Nanobody variants against the U-box domain of human pre-mRNA-processing factor 19

Target U-box domain: SLICSISNEVPEHPCVSPVSNHVYERRLIEKYIAENGTDPINNQPLSEEQLIDIKVAHPIRPKPPSATSIPA

Starting nanobody: QVQLQESGGGLVQPGGSLRLSCAASGFTSSNYTMSWVRQAPGEGREWVSSISWIDGSPYYDDSVKGRFTIARDNVKNTLYLLMDSLKSDDTAVYYCTTFLFDRDDDSLTTVWGQGTQVTVSS

Computed backbone of the complex, before any changes:
């Protein structure tokens, strides 16, 4: 499965860190990099420019009914 | 509320062994990455090891590779660090850490335990 290693949820905008080969939600790993400059899994230096976007071929999650949040 | 509690530290001779434990509570599942970080007196924090919940892959700082083993019991929500061949340079307070993400305000924080002291005597 395609699961973010920070949030433990399916990312809306998945990317891969080339230093750990882990998948992240782009916005979360970008926040982590801004504060730490490292990959959270192995503490290796990591910059936003190194992140590799994962192309999602179709929508995977249905929208929740009329509610504004997605169940975890 | 998410809480981490370390145990298993102590005083040991060079070349000795210890097993650290980190009990995690307040999570709805065991789906989270956990890490060990240490801090020696007067020093900054140094990452030691992490383990991925997704595939169980362990990661180590080069200074401990081959001597330390990280392991995780997902049923008990407990993280372990088995430390062999201890050296004086390993003396530090050892912390267990993980991430806390709040979808409501999109905040990301690192949760820290209280730490457990490891002292390798001269």
């Amino acid at each position: 499965s395609l699961i973010c290693s920070i949030s433990n949820e399916v990312p809306e905008h998945p990317c891969v860190s080339p230093v750990s080969n882990h998948v992240y939600e782009r916005r979360l790993i970008e926040k982590y990099i801004a504060e730490n400059g490292t990959d959270p899994i192995n503490n290796q230096p990591l910059s936003e420019e190194q992140l590799i976007d994962i192309k999602v071929a179709h929508p995977i999650r249905p929208k929740p009914p009329s509610a504004t949040s997605i169940p975890a | 509320q998410v809480q981490l509690q370390e145990s298993g530290g102590g005083l040991v001779q060079p070349g000795g062994s210890l097993r650290l434990s980190c009990a995690a509570s307040g999570f709805t599942s065991s789906n989270y990455t956990m890490s060990w970080v240490r801090q020696a007196p007067g020093e900054g924090r140094e990452w030691v090891s992490s383990i991925s919940w997704i595939d169980g892959s362990p990661y180590y700082d080069d200074s401990v590779k081959g001597r330390f083993t990280i392991a995780r019991d997902n049923v008990k929500n407990t993280l372990y660090l088995l430390m062999d061949s201890l050296k004086s340079d390993d003396t530090a307070v050892y912390y267990c850490t993980t991430f806390l993400f709040d979808r409501d305000d999109d905040s990301l924080t690192t949760v820290w335990g209280q730490g457990t002291q490891v002292t390798v005597s001269s």

The target site comprises a loop region around Ile3 to Glu9, a patch around His22, a helical face bearing Arg27, Leu28, Lys31 and Tyr32, and a loop from Pro40 to Asn43. Both chains are numbered sequentially, without an antibody scheme, and all mutations are in the binder. The structures and binding effects described here come from computation, not experiment.

1. With p.Thr110Arg, predicted affinity rises over the starting design. Thr110 in CDR3 has no persistent target contact, whereas arginine hydrogen-bonds to target Tyr32, probably helped by its longer reach. Binder Phe101 also gains contact with target Ile6. This variant becomes the running best.

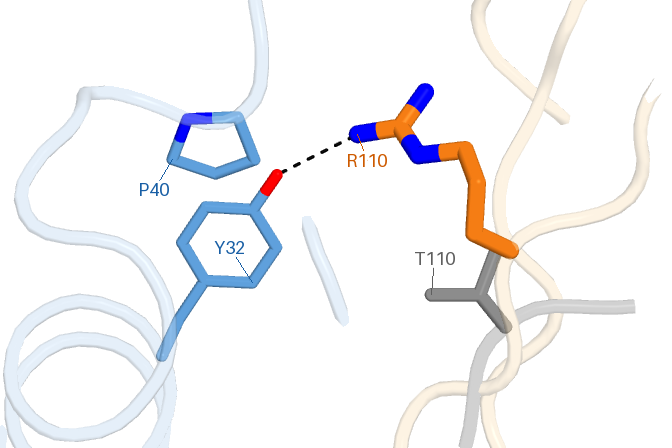
Close-up of p.Thr110Arg, with the old side chain gray, the new one orange, and target Tyr32 and Pro40 blue. These views use one predicted model apiece and draw its polar contacts as dashes; some don't hold up in repeat predictions, and the text doesn't count them.

2. The pair p.Gly56Arg and p.Phe99Leu strengthens the modelled interaction and is carried forward. In CDR3, Leu99 keeps the contact with target Ile6 and exchanges target Pro40 for Tyr32. Position 56 in CDR2 engages the target neither before nor after. Leucine may fit this hydrophobic patch better, but its effect is not isolated.

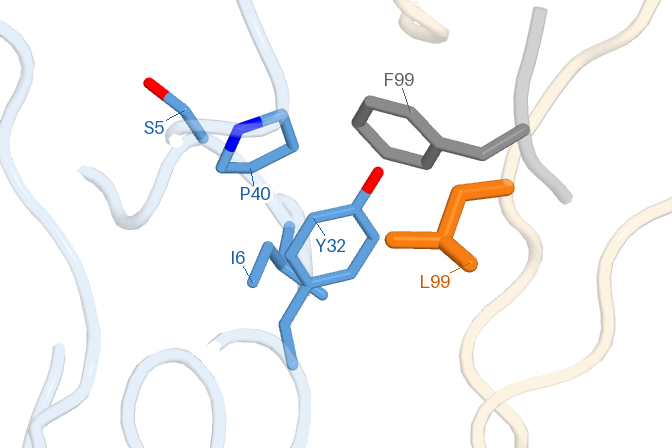
The p.Phe99Leu mutation beside target Ile6, Tyr32 and Pro40.

3. Combining p.Thr33Ile, p.Ile54Arg and p.Leu100Ser scores slightly above the running best, and all three are kept. Ile33 in CDR1 adds target Pro40 to its Ile41 contact, a plausible nonpolar match. Position 54 in CDR2 moves from target Ser5 to Ile3, while position 100 in CDR3 remains unengaged. Binder Tyr32 replaces Asn31 as the partner of target Asn8.

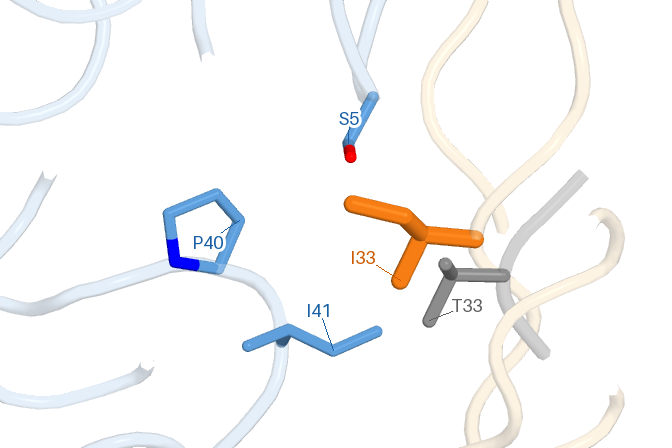
The p.Thr33Ile mutation with target Ser5, Pro40 and Ile41.

4. With p.Tyr32Leu and p.Tyr59Ile, predicted affinity falls, and the running best stands. These aliphatic side chains cannot reproduce the tyrosines' hydrogen bonds, from CDR1 to target Asn8 and from CDR2 to target His22. Ile59 retains target Ile41 but loses Asn42, and the binder shifts on the site.

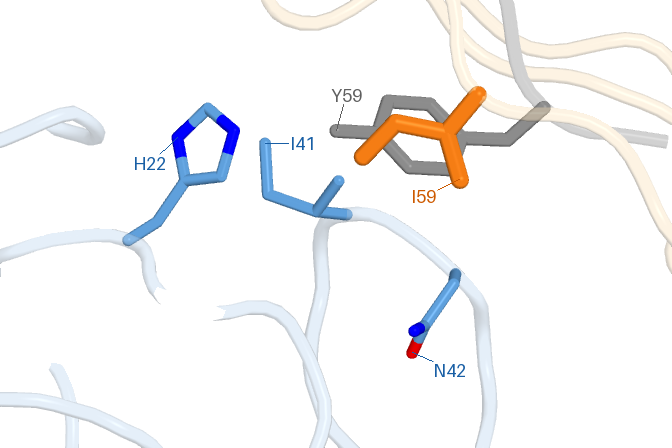
The p.Tyr59Ile mutation with target His22, Ile41 and Asn42.

5. The variant carrying p.Ile33Trp, p.Arg54Val and p.Phe101Trp scores far below the running best and is dropped. Trp33 reaches target Ser5 and His22 but leaves Pro40, Val54 trades target Ile3 for Asn8, and Trp101 in CDR3 adds target Glu9. The binder repositions and its Tyr32 loses target Asn8, suggesting that the added bulk is poorly accommodated.

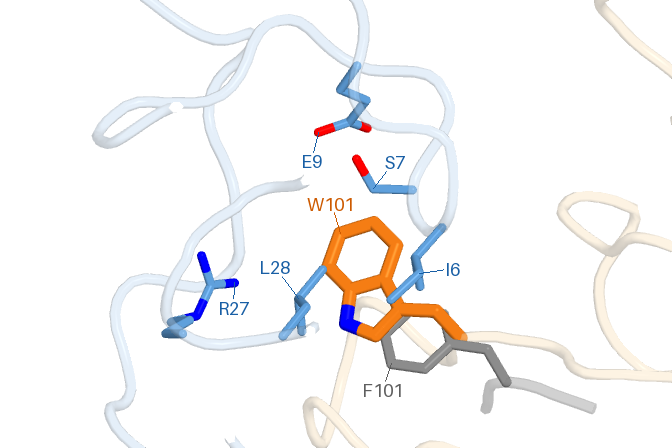
The p.Phe101Trp mutation near target Ser7, Glu9 and Leu28.

6. Alone, p.Trp53Asn leaves predicted affinity about unchanged and is not adopted. Trp53 in CDR2 only grazes target Asn8, and asparagine finds no lasting partner, so this position appears peripheral. The salt bridge from binder Asp106 to target Lys31 also disappears, without evident net cost.

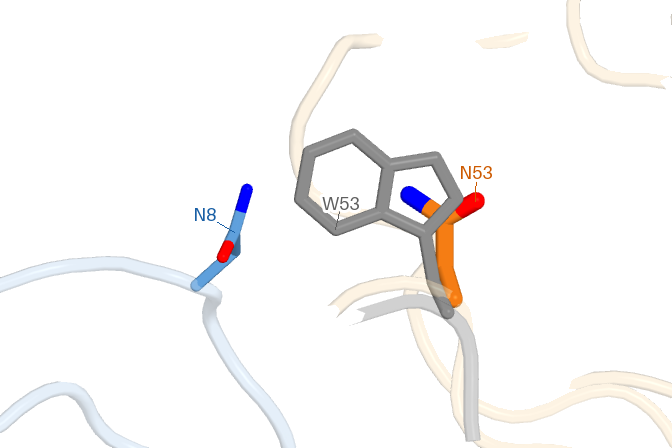
The p.Trp53Asn mutation with target Asn8.

7. Together, p.Ile33Phe and p.Asp106Trp weaken the modelled interaction, and neither is kept. Phe33 preserves the contacts with target Pro40 and Ile41. Trp106 in CDR3 spreads over more of the target, including Glu25, Leu28 and Lys63, but forfeits the salt bridges to target Arg27 and Lys31. Charge pairing may matter more here than contact area.

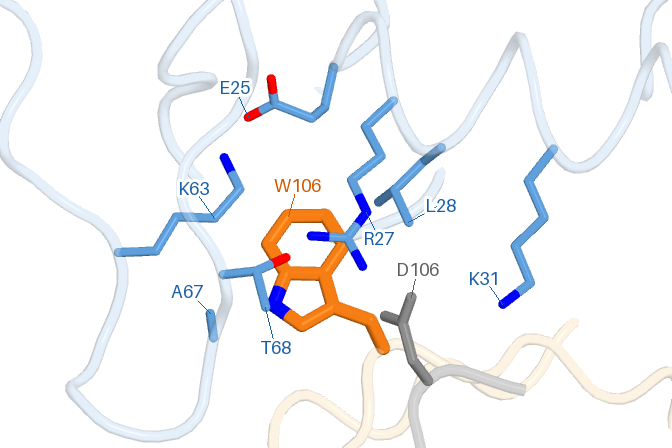
The p.Asp106Trp mutation among target Glu25, Arg27, Leu28, Lys31 and Lys63.

8. A variant with p.Ser29Gln, p.Tyr32Gly and p.Tyr59Leu is expected to be a weaker binder and is set aside. Gln29 in CDR1 hydrogen-bonds through its backbone to target Asn8, but Gly32, lacking a side chain, merely brushes that loop. Leu59 loses target His22 and Asn42. A new hydrogen bond from binder Asp55 to target His22 apparently does not compensate.

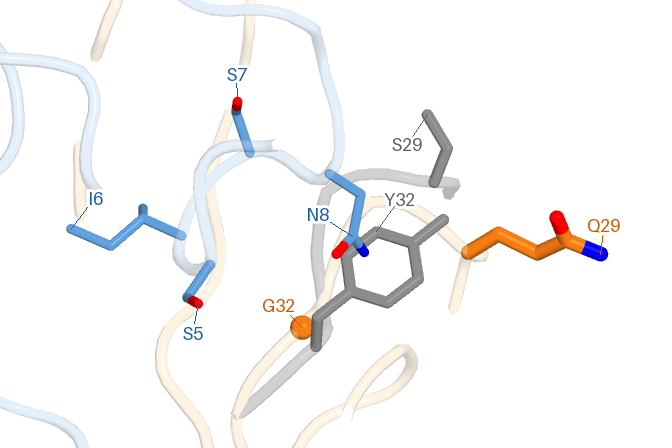
The p.Tyr32Gly and p.Ser29Gln mutations beside target Ser5 to Asn8.

9. The reversion p.Arg54Ile probably lowers predicted affinity, so arginine stays. Isoleucine keeps target Ile3 and adds Ser5, which does not explain a decline. Any cost may be indirect, since binder Tyr32 loses target Asn8 and binder Asp106 loses its salt bridge to target Lys31.

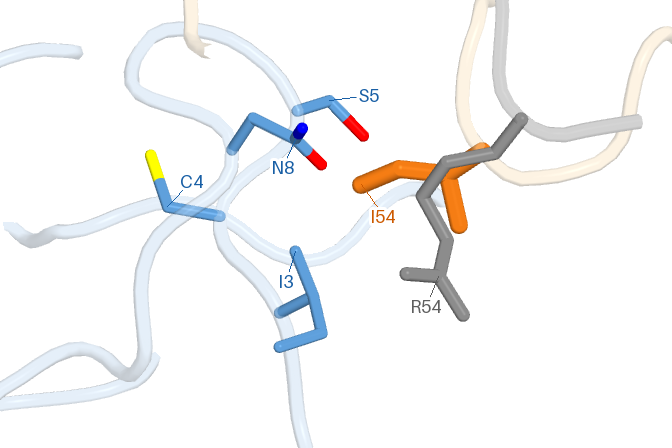
The p.Arg54Ile mutation with target Ile3, Cys4, Ser5 and Asn8.

10. With p.Ile33Tyr, p.Trp53Asn and p.Asp106Tyr, the modelled interaction gets far weaker, and the set is discarded. Tyr33 hydrogen-bonds to target Ser5 and His22 but leaves Pro40, while Asn53 has no regular partner. Tyr106 hydrogen-bonds to target Arg27 but, being neutral, cannot form the aspartate's salt bridges, a plausible contributor to the decline.

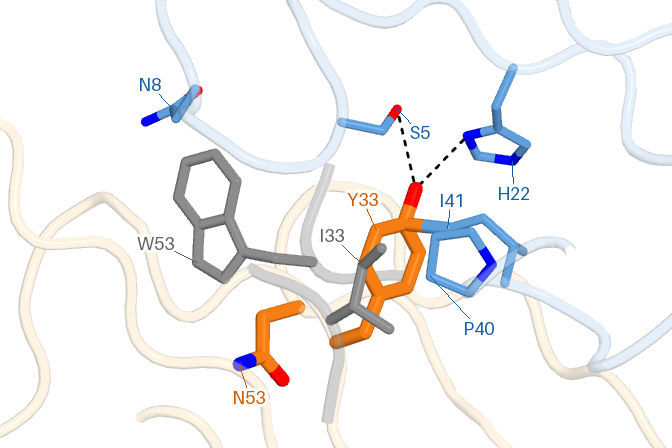
The p.Ile33Tyr and p.Trp53Asn mutations with target Ser5, Asn8, His22, Pro40 and Ile41.

11. The pair p.Ser30Tyr and p.Arg54Tyr scores below the running best and is not retained. Position 30 in CDR1 gives up its marginal contact with target Ile6 and Ser7, while Tyr54 meets target Ile3 as arginine does. Neither ring adds a partner, and the indirect losses of variant 9 recur, which may account for the result.

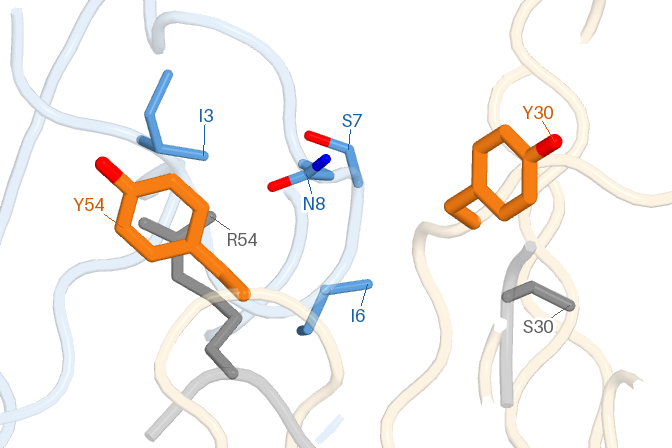
The p.Arg54Tyr and p.Ser30Tyr mutations with target Ile3, Ile6, Ser7 and Asn8.

12. On introducing p.Tyr32Asn, p.Ile33Thr and p.Thr109Gly, predicted affinity falls sharply, leaving the running best in place. Asn32 still hydrogen-bonds to target Asn8 but lacks the ring's packing, and the smaller Thr33 loses target Pro40. Position 109 in CDR3 stays unengaged. Binder Tyr59 and Asp106 also lose their bonds to target His22 and Lys31, respectively, suggesting a disturbance across the interface.

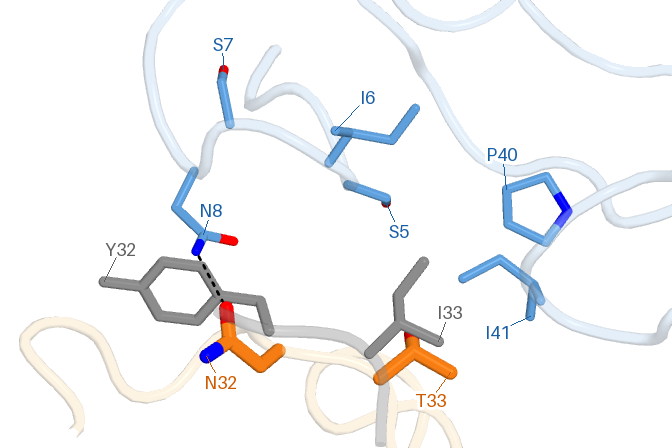
The p.Tyr32Asn and p.Ile33Thr mutations near target Ser7, Asn8, Pro40 and Ile41.

13. The combination of p.Tyr32Val, p.Ile33Ser and p.Arg110Val is expected to bind more weakly and is dropped. Val32 contacts target Ile6 instead of Ser7 and Asn8, and Ser33 replaces packing against target Pro40 with a hydrogen bond to its backbone. Val110 cannot supply the hydrogen bond to target Tyr32, a likely cost given variant 1. The binding orientation also changes.

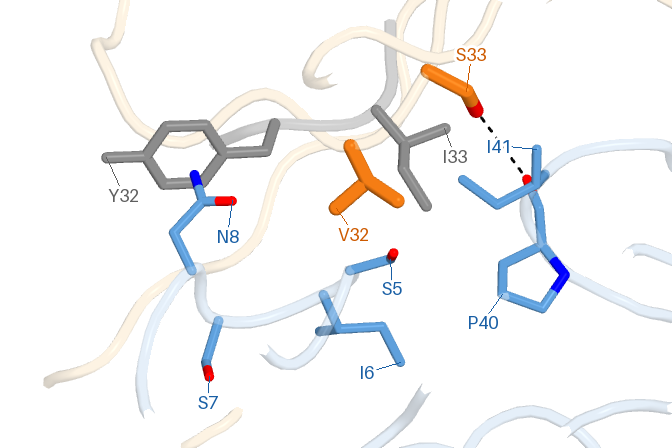
The p.Tyr32Val and p.Ile33Ser mutations near target Ile6, Asn8, Pro40 and Ile41.

14. With p.Tyr32Asn, p.Ser52Asn and p.Pro58Glu, predicted affinity rises sharply, giving a new running best. Asn32 hydrogen-bonds to the backbone of target Ser5 while resting against Asn8. In CDR2, Asn52 turns a glancing contact with target His22 into packing, and Glu58, like proline, has no steady partner. Binder Ile33 gains target Ile6, suggesting a closer fit. No mutation can be credited alone, and variant 12 shows that Asn32 does not guarantee a gain.

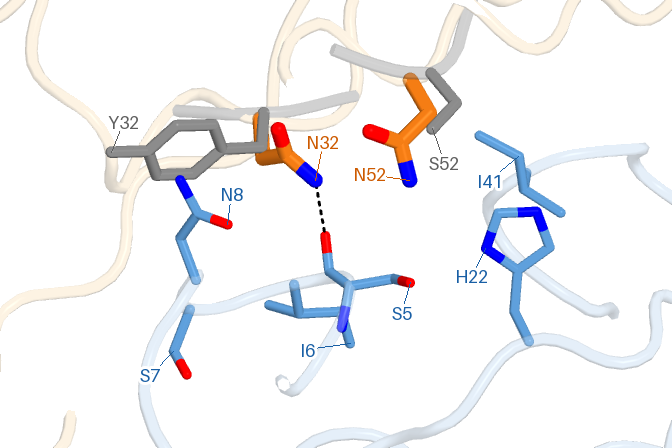
The p.Tyr32Asn and p.Ser52Asn mutations with target Ser5, Asn8, His22 and Ile41.

15. The set p.Asn32Arg, p.Arg54Ile and p.Leu99Phe scores far below the running best and is not kept. Arg32 loses the hydrogen bond to the target Ser5 backbone, and Ile54 disengages from target Ile3 and Asn8, although Phe99 adds target Pro40. Binder Ile33 and Asn52 lose target Ile6 and His22, respectively, so the closer fit seems undone.

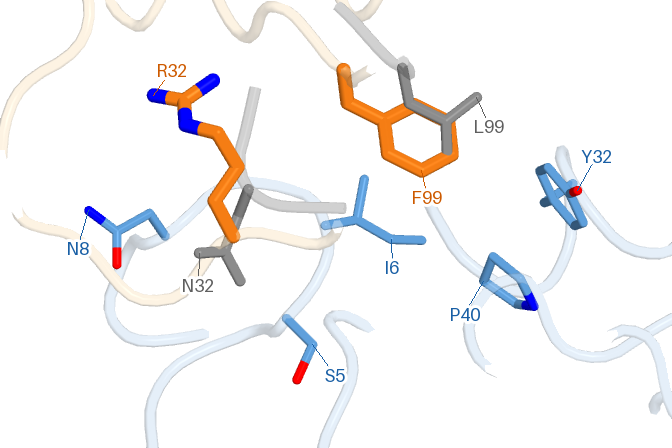
The p.Leu99Phe and p.Asn32Arg mutations with target Ser5, Ile6, Asn8, Tyr32 and Pro40.

16. By itself in this background, p.Arg54Ile scores about level with the running best and is not adopted. Contact with target Ile3 and the hydrogen bond to target Asn8 vanish, perhaps offset by gains such as a hydrogen bond from binder Ser50 to the target Ile41 backbone. The decline in variant 15 therefore probably depends on its other mutations.

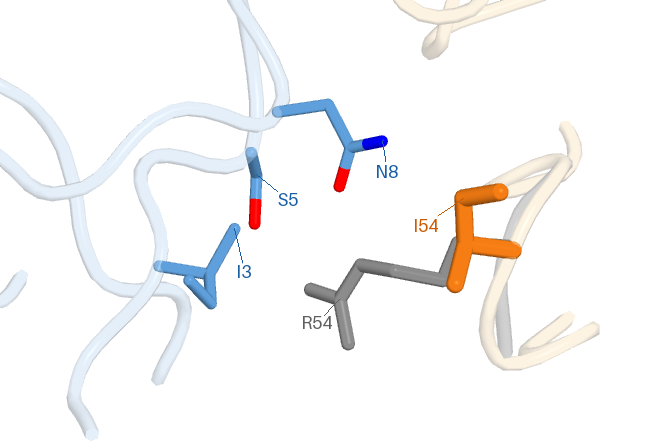
The p.Arg54Ile mutation beside target Ile3, Ser5 and Asn8.

The overall best is variant 14, which is expected to be a far stronger binder than the start and has a confidently predicted interface. It carries p.Tyr32Asn, p.Thr33Ile, p.Ser52Asn, p.Ile54Arg, p.Gly56Arg, p.Pro58Glu, p.Phe99Leu, p.Leu100Ser and p.Thr110Arg.

Final nanobody: QVQLQESGGGLVQPGGSLRLSCAASGFTSSNNIMSWVRQAPGEGREWVSSINWRDRSEYYDDSVKGRFTIARDNVKNTLYLLMDSLKSDDTAVYYCTTLSFDRDDDSLTRVWGQGTQVTVSS

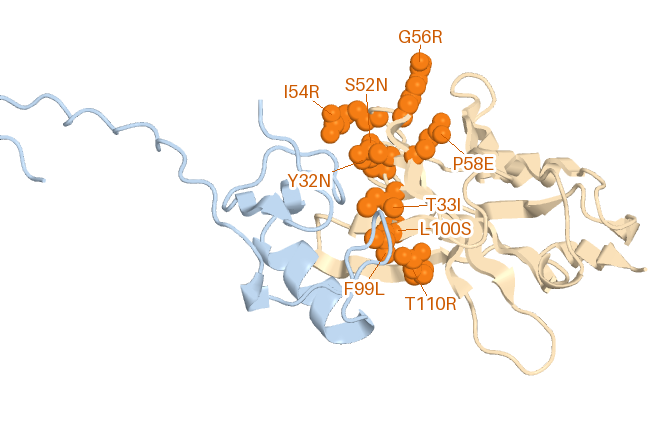
The final complex, with the target pale blue, the binder pale orange and side chains that differ from the start as orange spheres.

The predictions favor medium-sized aliphatic side chains at binder positions 33 and 99, against the hydrophobic patch of target Ile6, Tyr32, Pro40 and Ile41. Around it they favor polar partners: binder Asn32 at target Ser5 and Asn8, in company with binder Asn52 and Glu58, and binder Tyr59 hydrogen-bonded to target His22. Along the helix, they favor an acidic binder Asp106 facing target Arg27 and Lys31, and a long hydrogen-bond donor, binder Arg110, reaching target Tyr32. Only the Arg110 gain is clearly isolated by a single mutation. Binder Trp47, Phe101 and Arg103 add contacts with target Asn42, Leu28 and Glu9, respectively, while binder position 53 and, depending on background, 54 appear more tolerant.

On the evidence of combined mutations, the predictions disfavor aromatic or small polar residues at binder position 33, aliphatic replacements for Tyr59, and neutral rings in place of Asp106, even when these touch more of the target.